# Minibinder design review: a bacterial DUF3305 domain-containing protein

The target is a DUF3305 domain-containing protein from bacteria.

Target sequence: MEGVFLKSGSNNITLHVAVLLQRFKIDNPWITEKWQAIGVIPTKENVEQTNEITLISNINNEPIYQYDGFILELVRDELDSYYQNLVSDNASIFVVCREDDDNRPNPFLVTLSYDEAAIYMETDETVYAMAIDIQIYQTIERFVLENYKPEKRKKRKLVKGTAGEHYQKMSVYE

Starting binder sequence: MKTKEDAVKNKEELEKLIEQLLEPFKAYIQNDSLSRKEERELQGVLIAAIRFFYVESDDYEDIEKSETLQKKARKVLKIVNQ

Predicted complex (target, then binder):
Amino acid sequence: MEGVFLKSGSNNITLHVAVLLQRFKIDNPWITEKWQAIGVIPTKENVEQTNEITLISNINNEPIYQYDGFILELVRDELDSYYQNLVSDNASIFVVCREDDDNRPNPFLVTLSYDEAAIYMETDETVYAMAIDIQIYQTIERFVLENYKPEKRKKRKLVKGTAGEHYQKMSVYE
Amino acid sequence: MKTKEDAVKNKEELEKLIEQLLEPFKAYIQNDSLSRKEERELQGVLIAAIRFFYVESDDYEDIEKSETLQKKARKVLKIVNQ
Repeated sequence: MEGVFLKSGSNNITLHVAVLLQRFKIDNPWITEKWQAIGVIPTKENVEQTNEITLISNINNEPIYQYDGFILELVRDELDSYYQNLVSDNASIFVVCREDDDNRPNPFLVTLSYDEAAIYMETDETVYAMAIDIQIYQTIERFVLENYKPEKRKKRKLVKGTAGEHYQKMSVYE
Repeated sequence: MKTKEDAVKNKEELEKLIEQLLEPFKAYIQNDSLSRKEERELQGVLIAAIRFFYVESDDYEDIEKSETLQKKARKVLKIVNQ
């Protein structure tokens, strides 16, 4: 009973991040360009003055834009979703976008929770799933390891879960 | 590395590798041309390189970090370009 009270002082973790979107040329006579989210990167807190969009590259007229001002909040209520994400074959960070009148995606949510992203997958919003930046991965992995107790080993996943966690941790920390 | 010329050449080399990483990534988006593992390794290196070059710029004291990223980029490019 004391473990819950001792952990009640633990706070959610907040990371400041930016979304990277790129406009690609495509070989199509009707639609010649396509937008894609290409990454989420950690940023410093002093850039969260928000809503800034910066052109960071325009190689071959396929611009990359940095969308600043996003918050990635890690919360205890989503720990099971974070854990399932991290142990999957396809650990992902999710960006949800709403298209404007020019069919330009405008990101409005960044999350590491499958459950949160899944809400939007049932809508007409666009959900991009991407690889997790190593610094973000290390942060979420540490948060899960310190706070998540997989209480229900109902299927008796044996001790492989522990070995899997160590293996993933070691490969991330290289 | 003792000169500004050396730092400029190092940054130019990393920028060139970022451009090269984007080519197979674009091909993947259009044609599903990479395995899941290949795509994730490529995207992971691409993200790290873009962050270092465009967000963490001005820190030429991290030449070793830049060189480490360049090595990872060349390794991934060798794998995905076969």

Every structure and binding outcome here is a computed prediction, and none has been measured.

## 1. A48K

A48, in binder helix 2, has no stable contact with the target. The predicted effect of A48K on binding is unfavorable, and the starting design remains the template. The lysine finds no partner either, but the pose moves: binder L22 meets target I59, while binder R40 loses its hydrogen bonds to target N90, A91 and S92. The cost is probably indirect.

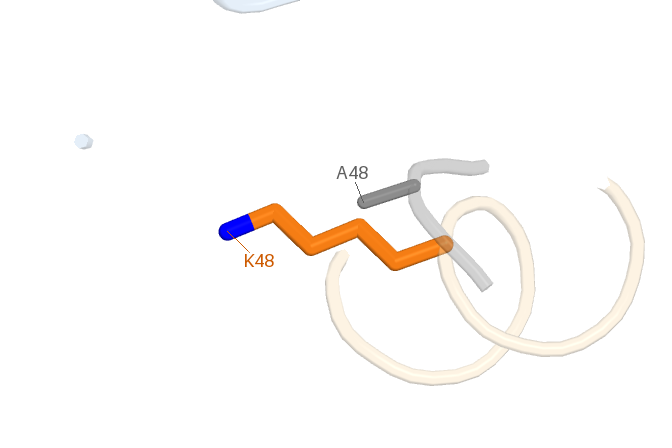
A48K is shown with no target residue near enough to draw; in the close-ups, old side chains are gray, new ones orange and target residues blue. Dashes in these pictures mark polar contacts in a single prediction; a bond that most other predictions lack is treated as absent in the text.

## 2. E23P and R36W

Binder E23 in helix 1 grazes target N60, and R36 in helix 2 rests against target N90. Together the substitutions are predicted to weaken binding, so neither is kept. W36 reaches target D89 as well as N90, and P23 has no lasting contact. Binder I47 loses target A131 and D133, and binder V55 loses target I41. Proline may strain the helix, but the two effects cannot be separated.

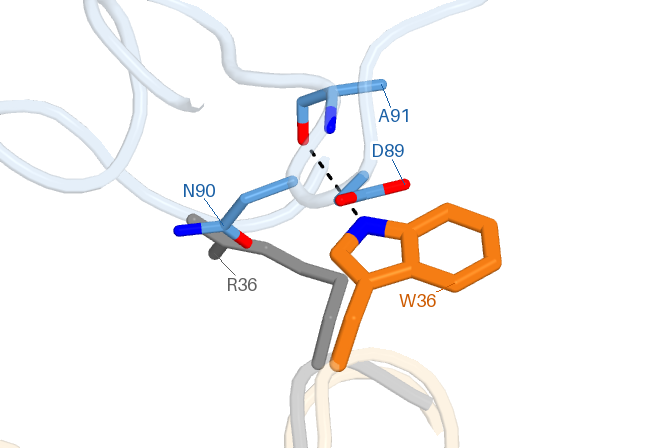
R36W is shown by target D89, N90 and A91, with the old binder overlaid on the new pose.

## 3. G44K

G44, in binder helix 2, only brushes target A131. With G44K, the mutant is predicted to bind more tightly and becomes the template. The lysine makes the same marginal contact, so the interface does not explain the gain. Replacing a flexible glycine may stabilize the helix.

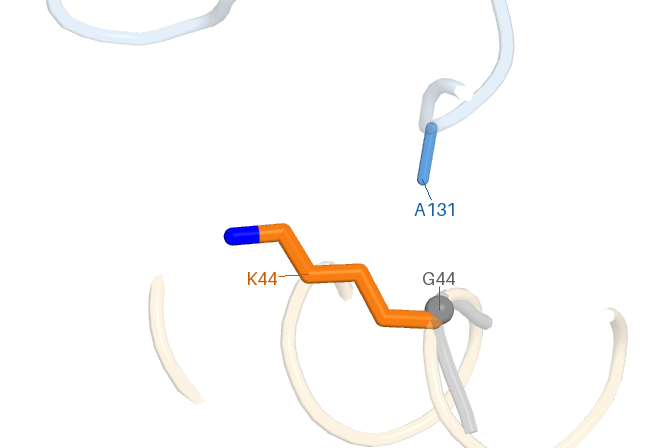
G44K is shown beside target A131.

## 4. F25Y

F25, in binder helix 1, lies against target F24, Q36 and I38. Introduce F25Y and the prediction is essentially no shift in binding, so the template stays. Tyrosine keeps these contacts, although binder I29 loses target F24. The shared aromatic ring seems to be what matters.

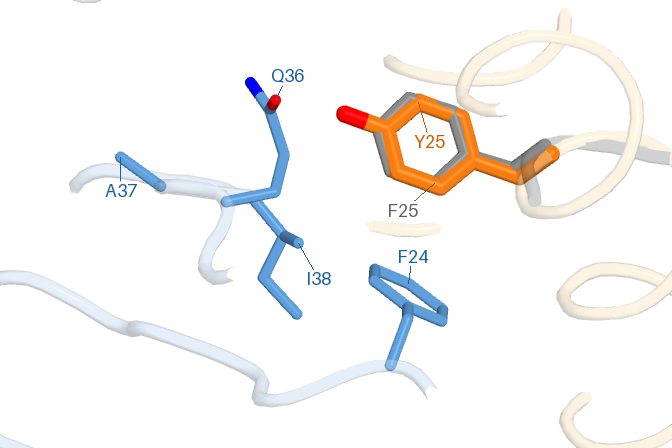
F25Y is shown with target F24, Q36, A37 and I38.

## 5. I47W

I47, in binder helix 2, sits against target G39, A131 and D133. The computed call on I47W is strongly unfavorable, and it is dropped. The mutant has no reliable pose from which to read contacts. An indole is probably too large for a position so close to the target's strand at G39.

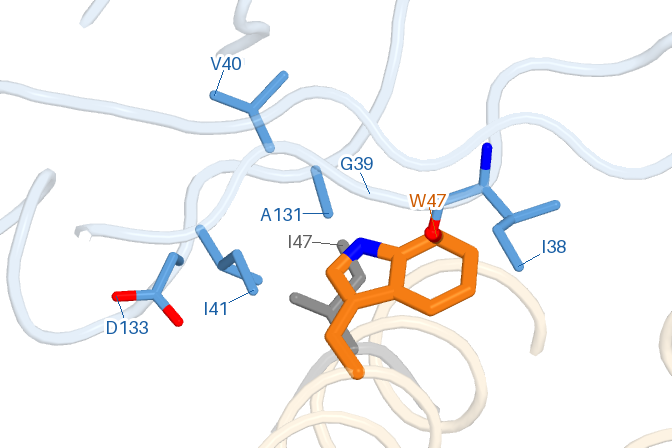
I47W is shown with target I38, G39, V40, I41, A131 and D133.

## 6. R51L

R51, in binder helix 2, forms a salt bridge with target D133 and leans on target I41, P42 and Q135. R51L is predicted to weaken binding greatly and is discarded. The binder can no longer be placed with confidence. Leucine cannot pair with the aspartate, which suggests that the positive charge helps anchor this helix.

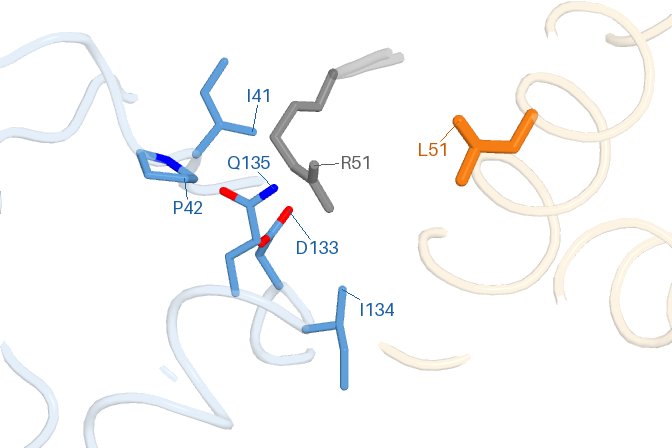
R51L is overlaid on the earlier pose, near target I41, P42, D133 and Q135.

## 7. D32L and R36I

Binder D32 is a loop residue with no persistent target contact, and R36 rests on target N90. The double mutant is predicted to bind far more loosely than the template, which is retained. L32 still has no partner, and I36 scarcely reaches N90. This small contact change hardly explains the loss. Two new hydrophobic side chains may disfavor the turn into helix 2, but neither is tested alone.

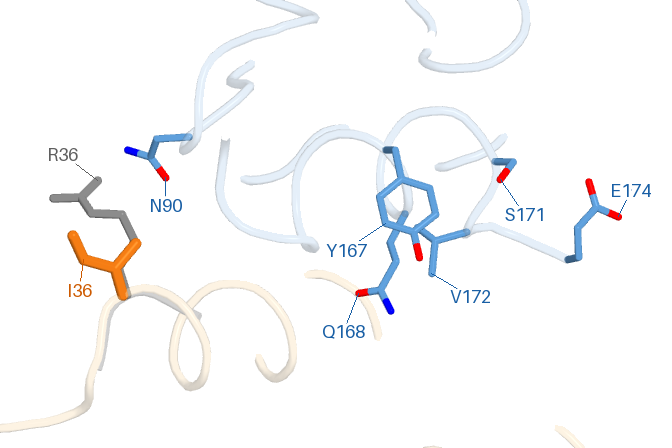
R36I is shown with target N90 and nearby residues, including Y167, Q168 and S171.

## 8. R40L and I47L

In helix 2, binder R40 hydrogen-bonds to target N90, S92 and the A91 backbone, and touches M130 and A131. Binder I47 meets target G39, A131 and D133. Introduce both leucines and predicted binding improves, making this mutant the template.

L40 gives up the hydrogen bonds and only skims target D89 and N90. L47 keeps target G39 and D133, trading A131 for I38 and I41. Binder R51 gains a hydrogen bond to target Q135, and binder Y54 reaches target I59. A better nonpolar fit at 47 is plausible, though the credit belongs to the pair.

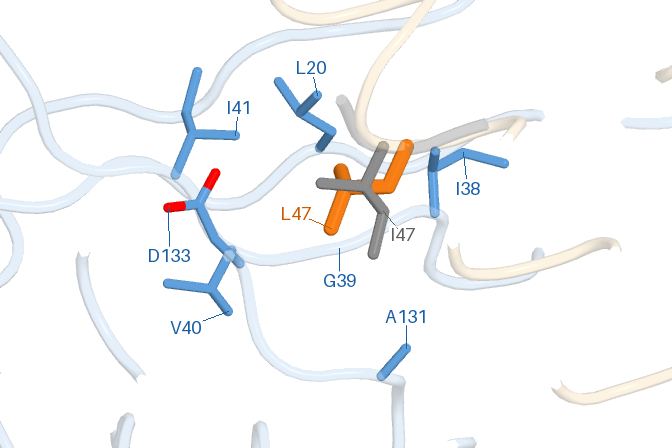
I47L is shown with target L20, I38, G39, I41, A131 and D133.

## 9. V55M

V55, in binder helix 2, contacts target I41. The predicted effect of V55M is strongly unfavorable, so the template is unchanged. Methionine keeps I41 and extends to target Q66, but binder L47 loses target I38 and binder Y54 loses target I59. The longer side chain may push the helix out of its seat.

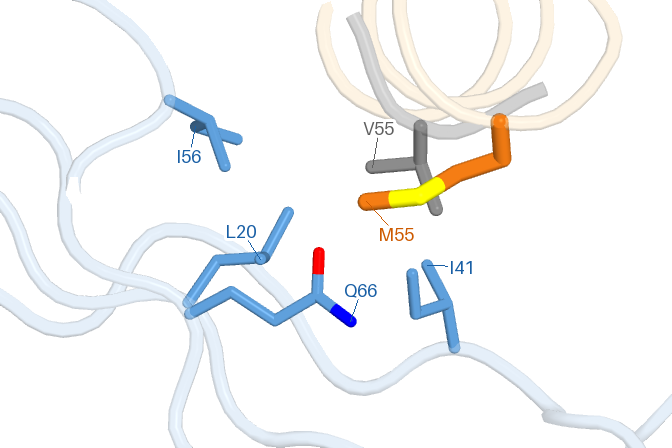
V55M is shown with target L20, I41, I56 and Q66.

## 10. K26D and E41R

K26, in binder helix 1, lies on target F24, hydrogen-bonds to the target's K25 backbone and forms a salt bridge with its E62. Binder E41 in helix 2 has no regular target contact. These substitutions are predicted to weaken binding sharply, and both are dropped. No dependable pose emerges. An aspartate facing E62 would turn attraction into repulsion, making K26D the likelier cause, although E41R may contribute.

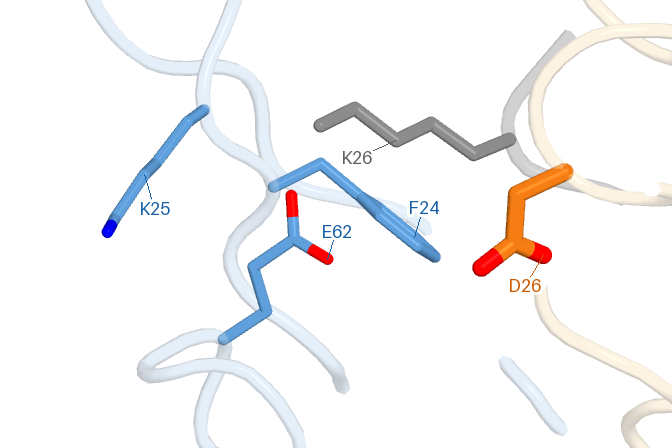
K26D is overlaid on the earlier pose, beside target F24, K25 and E62.

## 11. L40R, R51K and V55T

All three positions are in binder helix 2. L40 skims target D89 and N90, while V55 touches target I41. R51 contacts target I41 and P42, pairs with D133 and hydrogen-bonds to Q135. The triple mutant is a tighter predicted binder and becomes the template.

The restored R40 rests on target N90 and hydrogen-bonds to the A91 backbone. K51 keeps all its predecessor's partners except P42, and T55 keeps I41, while binder Y54 loses target I59. The gain may come from recovering a polar contact at 40 while preserving charge at 51 and size at 55, but no substitution is isolated.

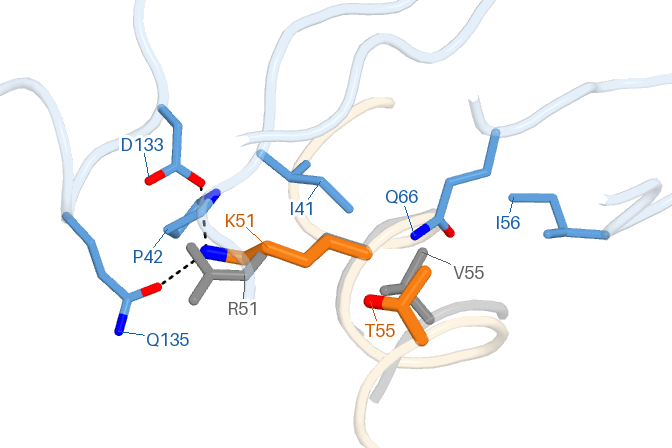
R51K and V55T are shown with target I41, P42, I56, Q66, D133 and Q135.

## 12. I29L and L46Y

Binder I29 in helix 1 contacts target F24, K34 and Q36, and L46 in helix 2 just reaches target I38. Introduce the pair and predicted binding declines, so neither is carried forward. Y46 hydrogen-bonds to target Q22, but L29 loses K34. Binder R36 and L47 lose target N90 and I38 respectively, and binder E23 comes near the like-charged target E62. These costs appear to outweigh the added contacts.

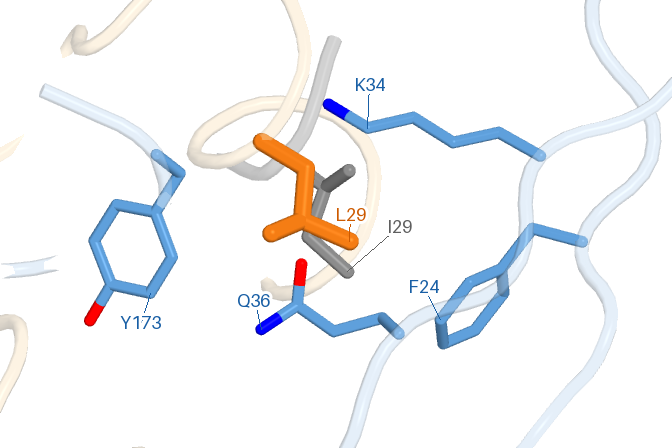
I29L is shown with target F24, K34, Q36 and Y173.

## 13. L47R

Binder L47 lies against target I38, G39 and D133. The computed verdict on L47R is strongly unfavorable, and leucine stays. The mutant yields no trustworthy pose. Although D133 offers an opposite charge, arginine probably fits poorly in this close, partly nonpolar site. As with tryptophan, size is a likely problem.

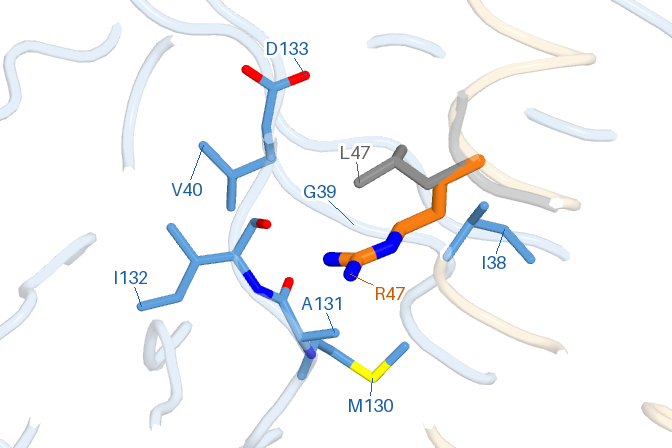
L47R is overlaid on the earlier pose, near target I38, G39, M130, A131 and D133.

## 14. F25Y and Y54F

Binder F25 contacts target F24, Q36 and I38. Y54, in helix 2, lies on target I56 and S57 and hydrogen-bonds to the serine. The substitutions leave predicted binding about as it is, and the template stands. Y25 adds hydrogen bonds to target Q36 and the A37 backbone, while F54 loses its hydrogen bond but reaches target I59. Either the hydroxyls matter little or their effects cancel.

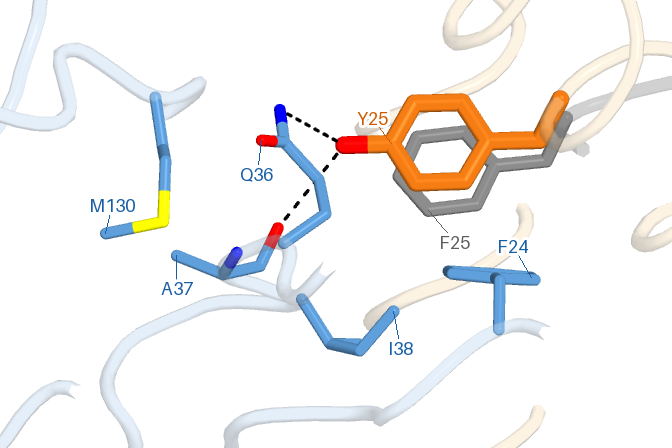
F25Y is shown with target F24, Q36, A37, I38 and M130.

## 15. F25I

The template's F25 again spans target F24, Q36 and I38. With F25I, the mutant is a looser predicted binder and is set aside. Isoleucine reaches only F24, and binder L47 also loses target I38, despite new binder contacts with target M130 and A131. Since tyrosine is tolerated, the site seems to favor the breadth of a ring over hydrophobicity alone.

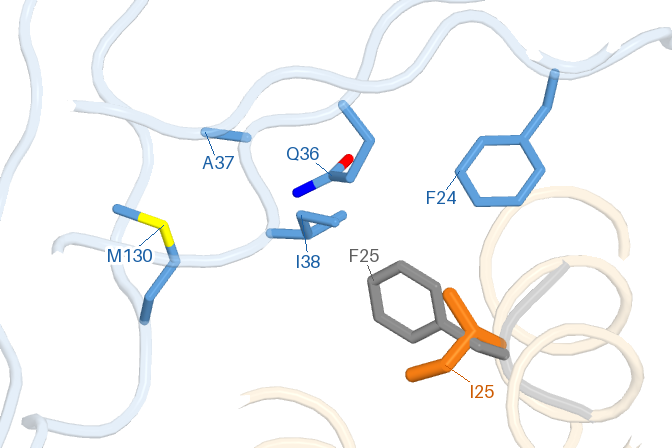
F25I is shown with target F24, Q36, A37, I38 and M130.

## 16. I18A, L22A and L47I

In helix 1, binder I18 grazes target I59 and L22 touches target F24. Binder L47 meets target I38, G39 and D133. Introduce all three substitutions and predicted binding falls steeply, so none is kept. The pose becomes too uncertain to interpret. Earlier templates accommodate I47, which points toward the alanines: they may remove packing that supports helix 1, although this mutant cannot prove it.

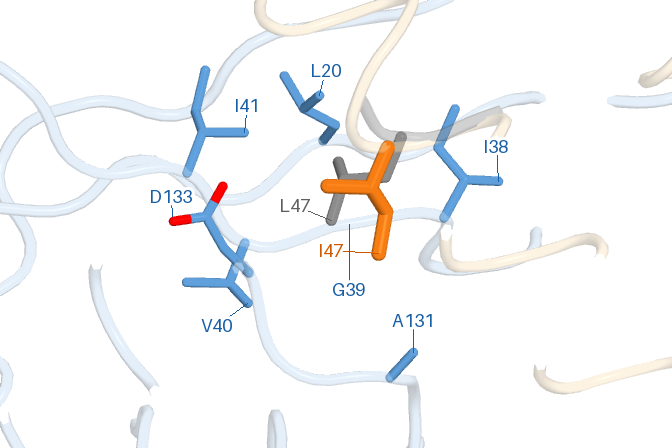
L47I is shown with target L20, I38, G39, I41, A131 and D133.

## 17. K51L

Binder K51 touches target I41, forms a salt bridge with D133 and hydrogen-bonds to Q135. The predicted effect of K51L is strongly unfavorable, and lysine stays. Leucine retains only I41, and binder R36, L47 and Y54 lose target N90, I38 and S57 respectively. Together with R51L, this suggests that the polar contacts at 51 hold much of helix 2 in place.

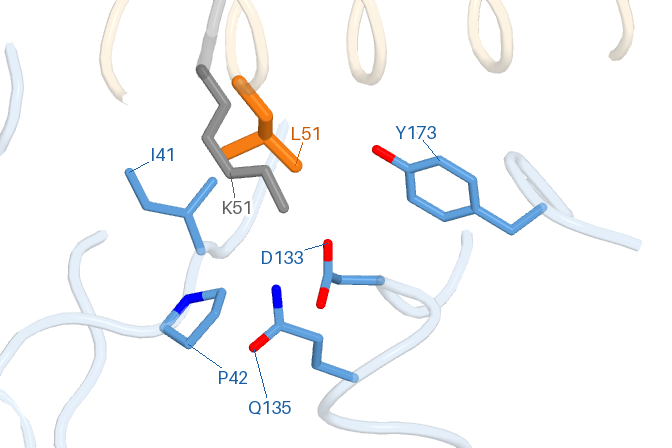
K51L is shown with target I41, P42, D133, Q135 and Y173.

## 18. E19Y, Q30N and Y54K

In helix 1, binder E19 contacts target I59 and hydrogen-bonds to N60, while Q30 touches target I26. Binder Y54 lies on target I56 and hydrogen-bonds to S57. The substitutions leave predicted binding roughly unchanged and are not adopted.

Y19 hydrogen-bonds to the backbone of target S57, I59 and E62 and touches I64, and binder E15 gains target S57 and I59. K54 meets target I41 and I56 and hydrogen-bonds to Q66. However, N30 makes no stable contact, and binder F25 loses target F24, Q36 and I38. The gains and losses appear to balance.

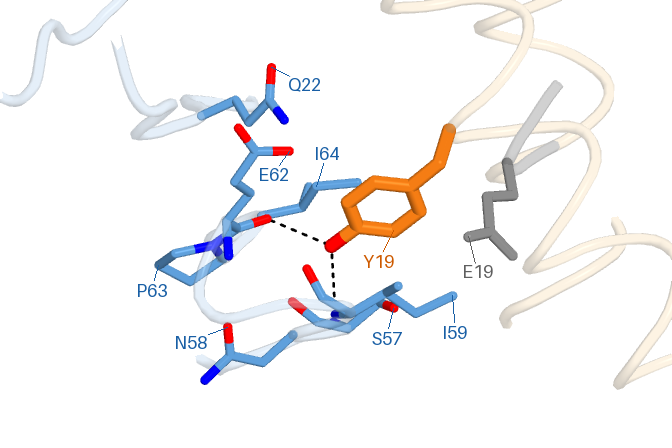
E19Y is shown with target Q22, S57, I59, E62 and I64.

## What the predictions favor for this target

The best design is mutant 11, which differs from the start by G44K, I47L, R51K and V55T. It is predicted to bind far better than the starting design, with a confidently modelled interface.

Final binder sequence: MKTKEDAVKNKEELEKLIEQLLEPFKAYIQNDSLSRKEERELQKVLLAAIKFFYTESDDYEDIEKSETLQKKARKVLKIVNQ

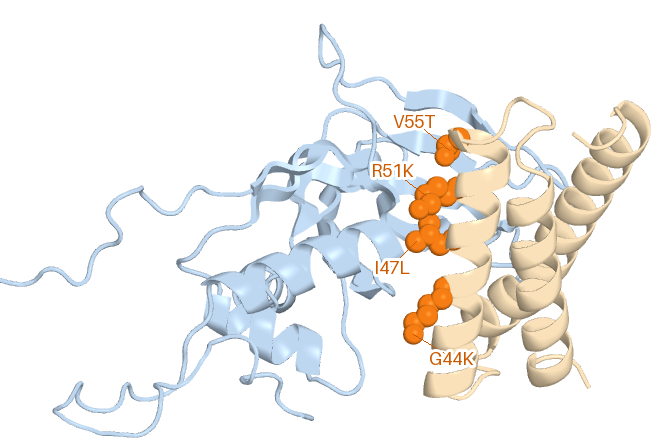
The final complex is shown with the target pale blue, the binder pale orange and side chains that differ from the start as orange spheres.

On binder helix 2, the predictions favor a medium-sized aliphatic residue at 47, against target I38, G39 and D133. Position 51 needs lysine or arginine to pair with target D133, and 55 needs a compact side chain, valine or threonine, against target I41. Lysine is preferred to glycine at 44, perhaps for helix stability. Positions 40 and 54 appear more tolerant.

On helix 1, they favor phenylalanine or tyrosine at 25, over target F24, Q36 and I38. Evidence from combined substitutions also supports keeping binder K26 opposite target E62, along with binder I18, L22, I29 and, in helix 2, R36.

The substitutions to avoid are tryptophan or arginine at 47, leucine at 51, methionine at 55, isoleucine at 25, lysine at 48 and probably an acid at 26. Added contacts do not reliably improve predicted binding, particularly when they come at the expense of existing ones.